# Interface variants of a minibinder against a Fic/DOC family protein

The binder covered a largely helical surface of a Fic/DOC family protein from Eubacteriales, where aliphatic and aromatic side chains lay among charged ones. The 70-residue minibinder met this surface with its first and third helices.

Target sequence: MTFTYDNIYSNMIILIDHISMGVRFVPVKAFLVPSAMDELCHGFNTYREKESFDDLILSFAFILDFLCIHPFRDGNGRISRLLTLLLLYQAGFEVGRFISLERIIEESKVTYYDVLEKWWHENQHNPIPWIEYSLGVLIAAYKEFEEWVNLAENQRGSKTAMIKETILHLSGDFFIQDIEQACPNVSRPTIYRVLAILKDEGKVDCIVPGRNARWKRI

Starting binder sequence: PPEPPIDAIRRLFNEAMRAITSGDDEAFERAYRELEELARNVKSKMARKLVLSVMKTLAVLHRYFRRQRQ

The two are predicted to dock like this:
């Protein structure tokens, strides 16, 4: 990958202008929906392959255009929220594995619809409120994740302490199933949360990642 | 006690956005420099990725808004 100063500056301006000029704000007629969707997907994949564009802005623009195309009779909102999760995951934002982005959007739905109405109906068609809202949702998800981790530490005298004590008594490497058997009242999400804390503290490490991950006490 | 990293990201994001929309380039630069320092000091890999991505997006938005004011 080779960037020059002119390429970086030009790509940043092109991306914002692309959102302002390329994203739709008028409903697409039913017979044009297939071609509009092809254009959206082709444009997205083309810009993503260049790797010169900001993945977050590109992902948010995709969702905004998808909502305007409105390709299904029902469920477009739910599908767009699933697509948001998938696009963010592909961009390396994995917080959605732990925190429901759909719930955060639902809890802020007044703002969600307000920024969409501004995009659709205001003559200037400014994409900035949508980008700001979408970043705000992502930041809120990370804040909830941080709070969730802190709550697990504060419950140390019960489930967290039980998991830690179990790990101390296991001989050698261990699996999630070993903890589940020893702590039957503790959910798998809680076990993952405690293991994440202990790993961040340098007290355990994941030797073999995956579905049947193997862990080691340090 | 130091401000939690995600709270700092949220506060500085909001300050930077207000600076962008009001055209206050000095306020934007102050918020951006604080985000740079936060990115260097935060220990969590997830938080660092978030702050770097927020910074990149803010820089793009700031340059776009400045161009519109010409």
């Amino acid at each position: 990958m080779t960037f020059t100063y002119d390429n970086i500056y030009s790509n940043m301006i092109i991306l914002i202008d692309h959102i302002s000029m390329g994203v739709r704000f008028v409903p697409v007629k039913a017979f044009l929906v297939p071609s509009a969707m092809d254009e959206l997907c082709h444009g997205f994949n083309t810009y993503r392959e260049k790797e010169s564009f900001d993945d977050l802005i590109l992902s948010f623009a995709f969702i905004l255009d998808f909502l305007c195309i409105h390709p299904f009779r029902d469920g477009n909102g739910r599908i767009s929220r699933l697509l948001t999760l998938l696009l963010l995951y592909q961009a390396g934002f994995e917080v959605g594995r732990f925190i429901s982005l759909e719930r955060i959007i639902e809890e802020s739905k007044v703002t969600y619809y307000d920024v969409l109405e501004k995009w659709w109906h205001e003559n200037q068609h400014n994409p900035i409120p949508w980008i700001e809202y979408s970043l705000g949702v992502l930041i809120a998800a990370y804040k909830e994740f941080e709070e969730w981790v802190n709550l697990a530490e504060n419950q140390r005298g019960s489930k967290t302490a039980m998991i830690k004590e179990t790990i101390l008594h296991l001989s050698g490497d261990f699996f999630i199933q070993d903890i589940e058997q020893a702590c039957p009242n503790v959910s798998r999400p809680t076990i993952y949360r405690v293991l994440a804390i202990l790993k961040d503290e340098g007290k355990v490490d994941c030797i073999v990642p995956g579905r049947n991950a193997r862990w080691k006490r340090i | 006690p130091p401000e939690p990293p995600i709270d700092a990201i949220r506060r500085l994001f909001n300050e930077a956005m207000r600076a962008i929309t009001s055209g206050d380039d000095e306020a934007f630069e102050r918020a951006y420099r604080e985000l740079e320092e936060l990115a260097r000091n935060v220990k969590s890999k997830m938080a660092r990725k978030l702050v770097l991505s927020v910074m990149k997006t803010l820089a793009v938005l700031h340059r776009y808004f400045r161009r519109q004011r010409q």

All structures and binding changes described here were computed, and none was measured. Each mutant was built on and compared with the template, meaning the best design up to that point. Swaps were carried forward only where stated.

## Helix 3 near target Y142

The swap of M to V at position 46 compromised predicted affinity for the target. Near the start of helix 3, binder M46 had rested against target V95, Y142 and F145, whereas valine reached only Y142. The hydrogen bond from binder K49 to the backbone of target A91 also disappeared. A short, branched side chain probably could not span this hydrophobic patch as flexible methionine did.

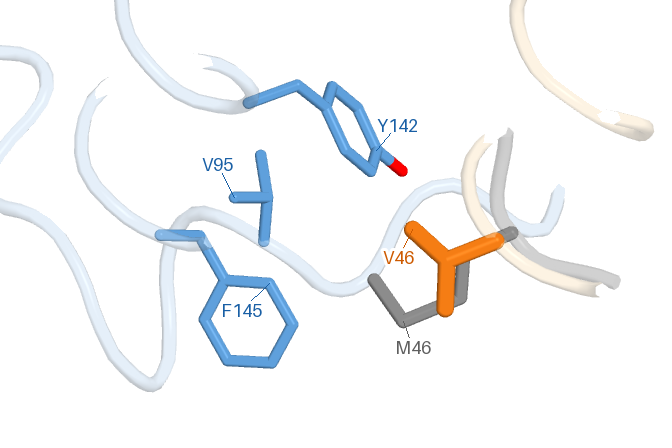
M to V at position 46 beside target V95, Y142 and F145, with the old side chain in gray, the new one in orange and target residues in blue. These views use one predicted model apiece and draw its polar contacts as dashes; some don't hold up in repeat predictions, and the text doesn't count them.

With L to M at position 50 and K to E at position 56, modelled binding was severely impaired. In the template, binder L50 lay against target L138 and Y142, and binder K56 against target D54. The mutant could not be placed reliably, so its contacts were unknown. Glutamate may have been repelled by D54, and methionine may have fitted less well than leucine, but the two effects could not be separated.

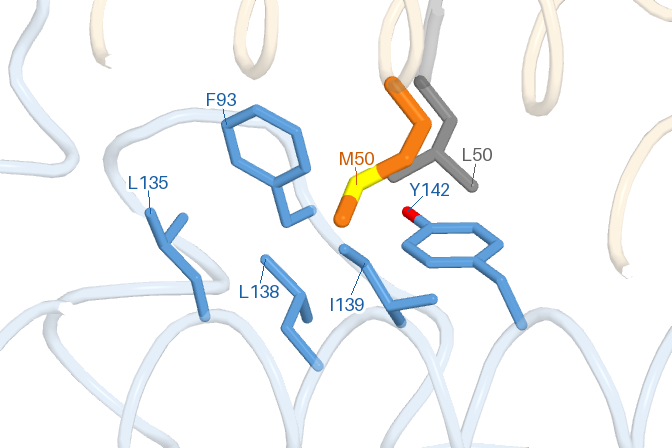
L to M at position 50, with target F93, L135, L138, I139 and Y142.

## The two ends of helix 1

After T to Y at position 21, predicted binding of the target improved greatly. Binder T21 had made no consistent contact, while the tyrosine lay against target I128 and E132 and formed a hydrogen bond to E132. Elsewhere, binder V54 gained contact with target L135, and binder M46 lost target V95. Tyrosine apparently extended the interface, its ring suiting the nonpolar surface and its hydroxyl the acidic side chain. This mutant became the template.

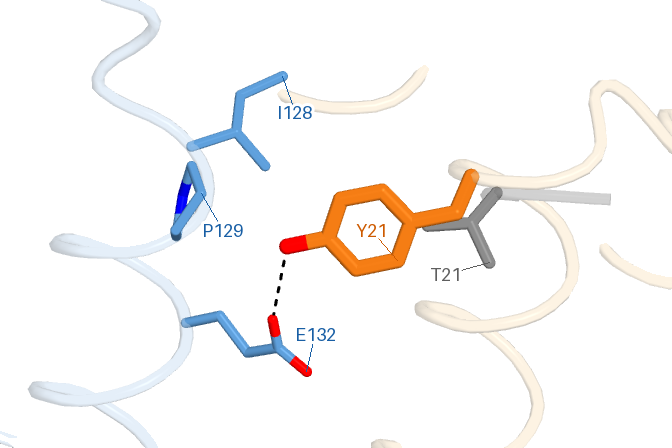
T to Y at position 21, with target I128, P129 and E132.

For computed binding, D to L at position 7 was very harmful. Binder D7 had formed a salt bridge with target K143, and the leucine mutant gave no trustworthy model of the complex. Loss of the charge pair was a likely cause. Aspartate also tends to stabilize the first turn of a helix, a role that leucine fills poorly.

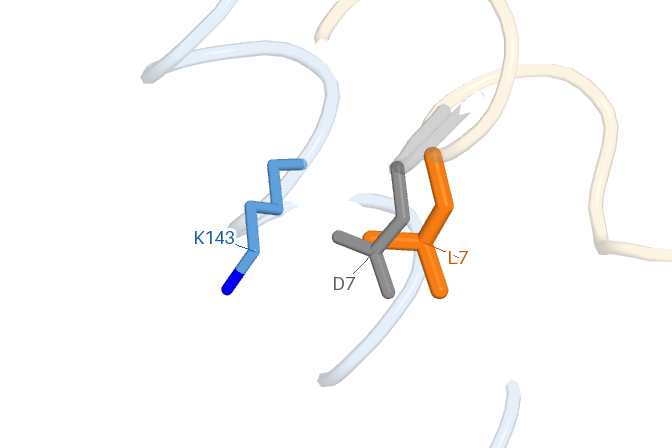
D to L at position 7, with target K143.

## The nonpolar face of helix 3

The swap of L to I at position 50 sharply reduced predicted affinity. Isoleucine stayed against target Y142 but touched F93 in place of L138, and binder V54 lost its contact with target L135. The two side chains are equal in size and similarly hydrophobic, so the penalty probably arose from shape: branching next to the backbone may have kept isoleucine from reaching where leucine did.

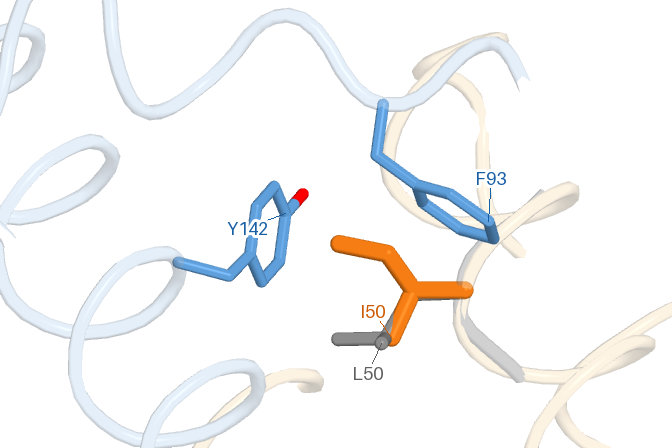
L to I at position 50, with target F93 and Y142 and the old binder overlaid on the new pose.

Under L to V at position 61 and Y to H at position 64, modelled binding was preserved. Binder position 61 exchanged target I131 for I128, while position 64 moved from target I128 to I16. Both smaller residues thus found hydrophobic partners, which may explain the tolerance.

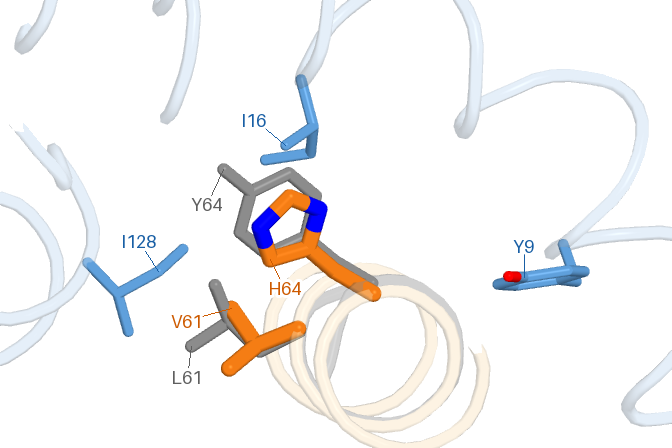
L to V at position 61 and Y to H at position 64, with target Y9, I16 and I128 and the old binder overlaid on the new pose.

After V to G at position 60 and Y to L at position 64, predicted binding remained comparable. Glycine only grazed target I57, against which valine had packed, but leucine kept the tyrosine's contact with target I128, and binder L61 now reached I128 too. Either the valine contributed little or the rearranged packing made up for its loss.

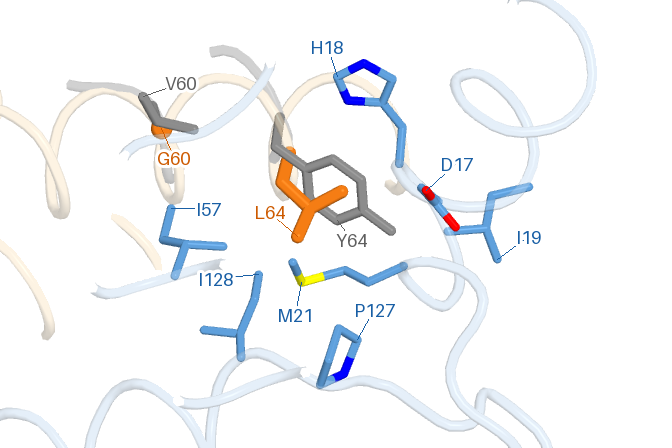
V to G at position 60 and Y to L at position 64, with target residues including D17, I57, P127 and I128.

## Around target K143 and D54

The swap of I to V at position 6 spared predicted affinity. Like isoleucine, valine at this helix 1 position sat against target Y142, K143 and E146. A backbone hydrogen bond to E146 appeared, and binder M46 regained target V95, without any net advantage. The smaller side chain seemed sufficient to cover the site.

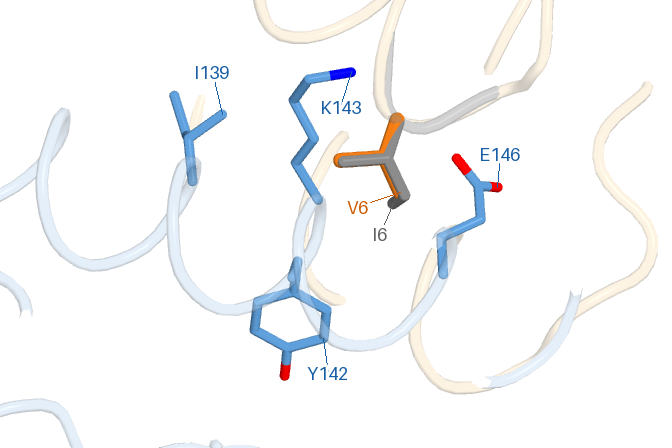
I to V at position 6, with target I139, Y142, K143 and E146 and the old binder overlaid on the new pose.

With P to R at position 4, computed binding was maintained. Binder P4, in the loop before helix 1, had only brushed target E146. Arginine formed a salt bridge with target E147 but also approached the positive charge of target K143, so attraction and repulsion may have cancelled.

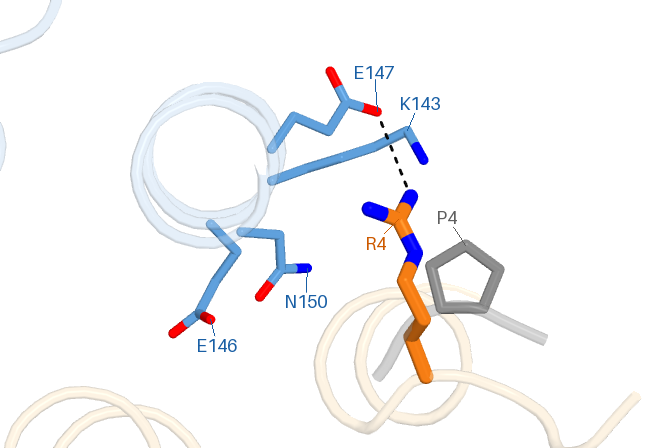
P to R at position 4, with target K143, E146, E147 and N150.

After K to Y at position 56, predicted binding deteriorated. The helix 3 lysine had lain against target D54, whereas tyrosine met target F3 and I8 instead, and binder L61 picked up target I128. These nonpolar contacts did not compensate. A flexible, positive side chain may have better suited the neighbourhood of D54, in keeping with the earlier mutant that carried glutamate here.

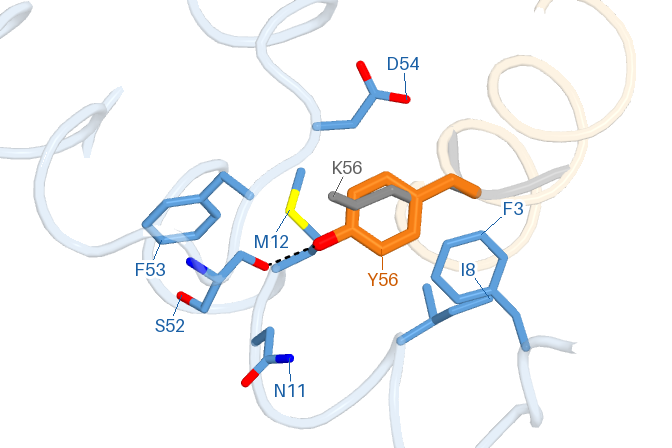
K to Y at position 56, with target residues including F3, I8, M12 and D54 and the old binder overlaid on the new pose.

For modelled binding, R to E at position 10 was beneficial. Binder R10 on helix 1 had contacted target I139, and in the starting design it had also stood near the like charge of target K143. Glutamate kept the I139 contact and formed a salt bridge with K143, while binder L61 gained target I128. The better charge match probably outweighed a new proximity between acidic binder D7 and target E147. This mutant, carrying Y21 and E10, became the template.

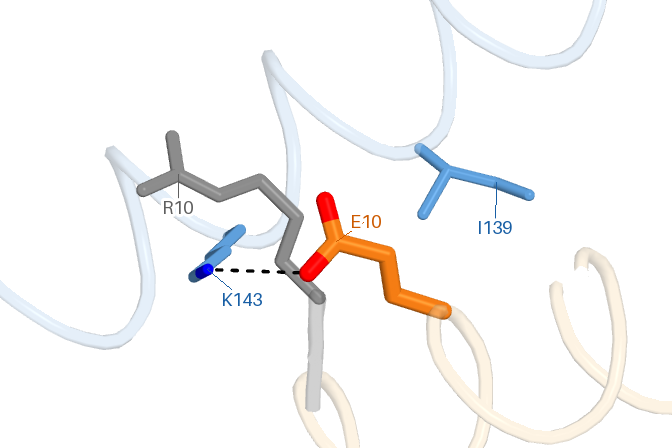
R to E at position 10, with target I139 and K143.

## Helix 3 near target I57

Together, T to K at position 57 and A to F at position 59 severely compromised predicted affinity. Binder T57 had hydrogen-bonded to target D54 and touched target I57 and L135. Lysine made a salt bridge with D54 and kept L135, but exchanged target I57 for L56. Phenylalanine reached target Y9, where alanine had scarcely met target M12.

The same mutant lost the hydrogen bond from binder K49 to target A91, along with the contacts of binder V54 with target L135 and binder V60 with target I57. The added bulk may have unseated helix 3, at a cost that the salt bridge did not repay, although neither swap could be blamed individually.

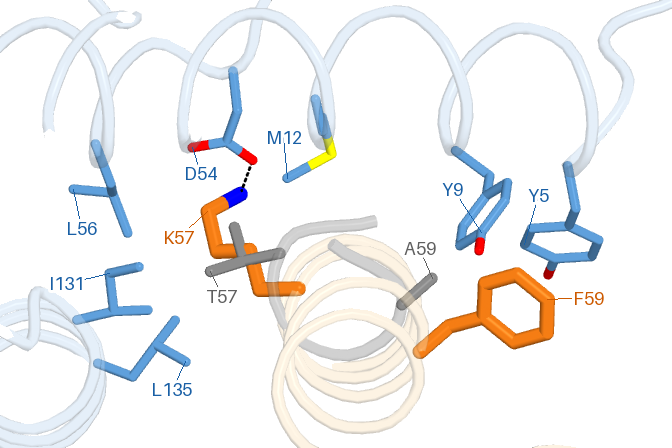
T to K at position 57 and A to F at position 59, with target residues including Y9, M12, D54, L56 and L135.

Under V to Y at position 60, computed binding was preserved. In this template binder V60 touched target M12, I16 and I57, and tyrosine retained I16 and I57. Taken with the earlier glycine-containing mutant, the result suggested that side-chain size mattered little here.

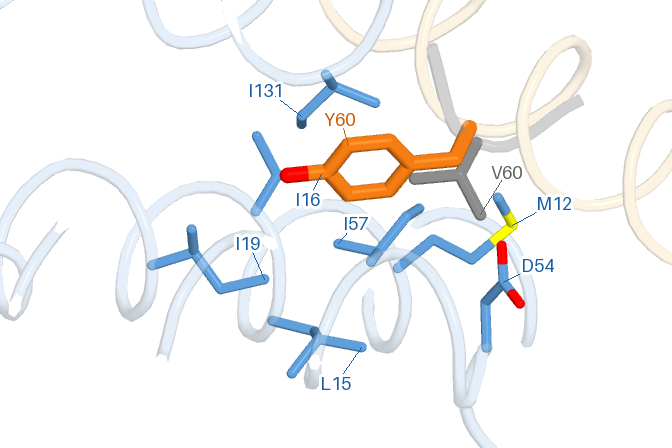
V to Y at position 60, with target residues including M12, I16 and I57.

After T to A at position 57 and F to S at position 65, predicted binding improved. Alanine gave up the hydrogen bond to target D54 but stayed against target I57 and L135, and serine only skimmed target I128, where phenylalanine had rested. Binder Y64 gained target P127, and binder D7 was no longer close to target E147. Meanwhile, binder V54 and L61 lost target L135 and I128, respectively.

These contacts did not clearly explain the gain. Alanine favors helices and may have sat more comfortably on the nonpolar surface, but neither swap was tested alone. Both were carried into the template.

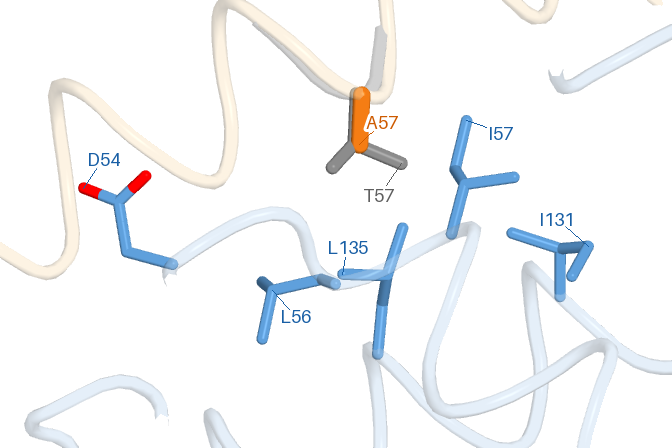
T to A at position 57, with target D54, L56, I57, I131 and L135.

## The rim near target E132 and I13

The swap of Y to R at position 21 left predicted affinity about the same. Arginine replaced the tyrosine's packing against target I128 and E132, and its hydrogen bond, with a salt bridge to E132. Both residues could engage this glutamate, as the original threonine had not, so reach and a complementary polar group appeared to matter more than an aromatic ring. The template retained Y21.

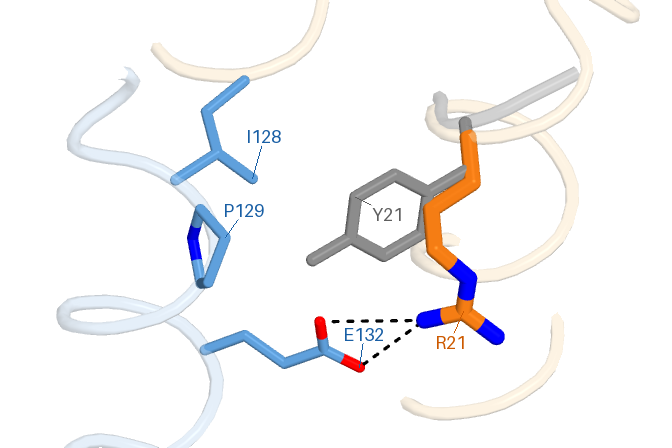
Y to R at position 21, with target I128, P129 and E132.

With L to V at position 61 as the only swap, modelled binding was maintained. Valine kept the leucine's contact with target I131 and added target I128. As in the earlier double mutant, a smaller aliphatic residue seemed adequate for this patch.

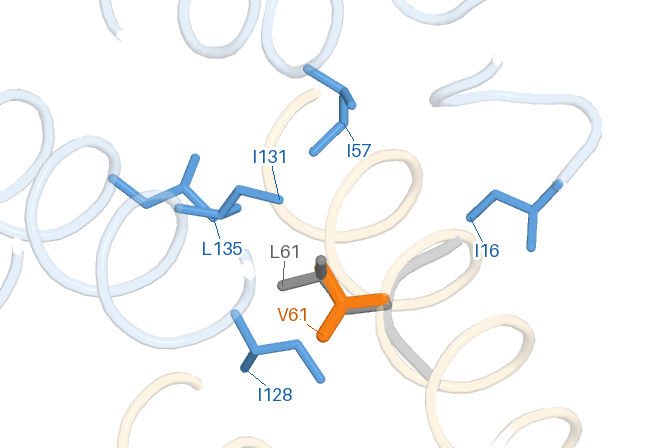
L to V at position 61, with target I16, I57, I128, I131 and L135.

After R to Y at position 63, predicted binding remained comparable. Late in helix 3, binder R63 had lain along target Y9 and I13. Tyrosine kept only I13, while binder Y32 gained contact with target F3. The arginine had formed no salt bridge with the target, which may be why its charge was dispensable.

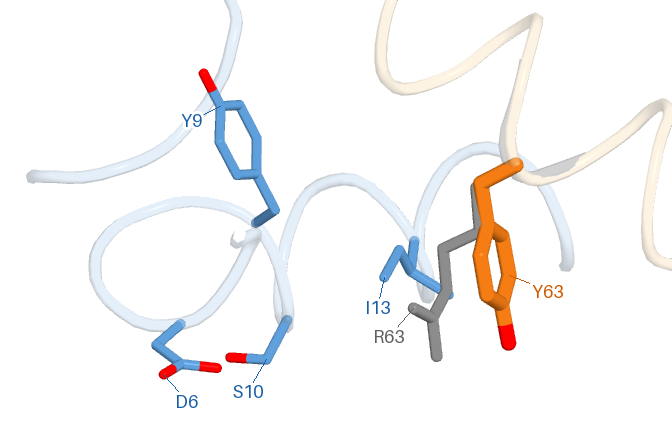
R to Y at position 63, with target D6, Y9, S10 and I13.

## The interface as a whole

The best design combined T to Y at position 21, R to E at position 10, T to A at position 57 and F to S at position 65. It was predicted to bind far better than the starting design, and its interface was modelled with confidence.

Final binder sequence: PPEPPIDAIERLFNEAMRAIYSGDDEAFERAYRELEELARNVKSKMARKLVLSVMKALAVLHRYSRRQRQ

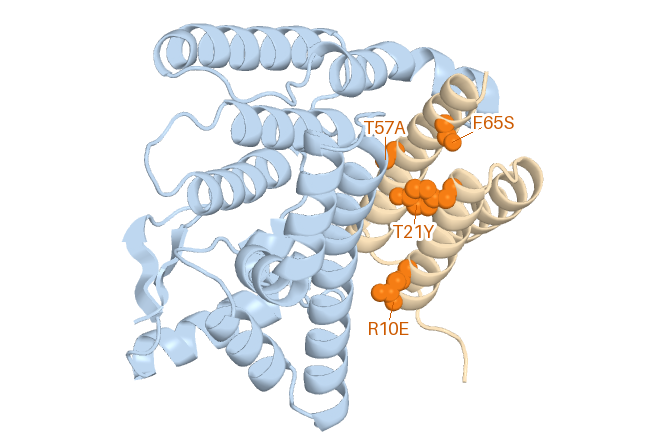
The final complex, with the target in pale blue, the binder in pale orange and side chains that differ from the start as orange spheres.

On helix 1, the predictions favored acidic residues at binder positions 7 and 10, facing target K143, and a long side chain at position 21, tyrosine or arginine, able to engage target E132. Between them, binder I9, F13 and M17 covered the stretch of target E132, L135 and I139, although these positions were never varied.

On helix 3, the predictions favored methionine at position 46 and leucine at position 50 for the hydrophobic surface around target Y142, lysine at position 56, and a small residue at position 57, with alanine ranking best in the company of serine at position 65. Binder positions 4, 6, 60, 61, 63 and 64 tolerated the swaps tried. The changes predicted to be worth avoiding were valine at position 46, isoleucine at position 50, tyrosine at position 56, the pairing of M50 with E56, added bulk at positions 57 and 59 together, and a nonpolar residue at position 7 or a positive one at position 10, opposite target K143.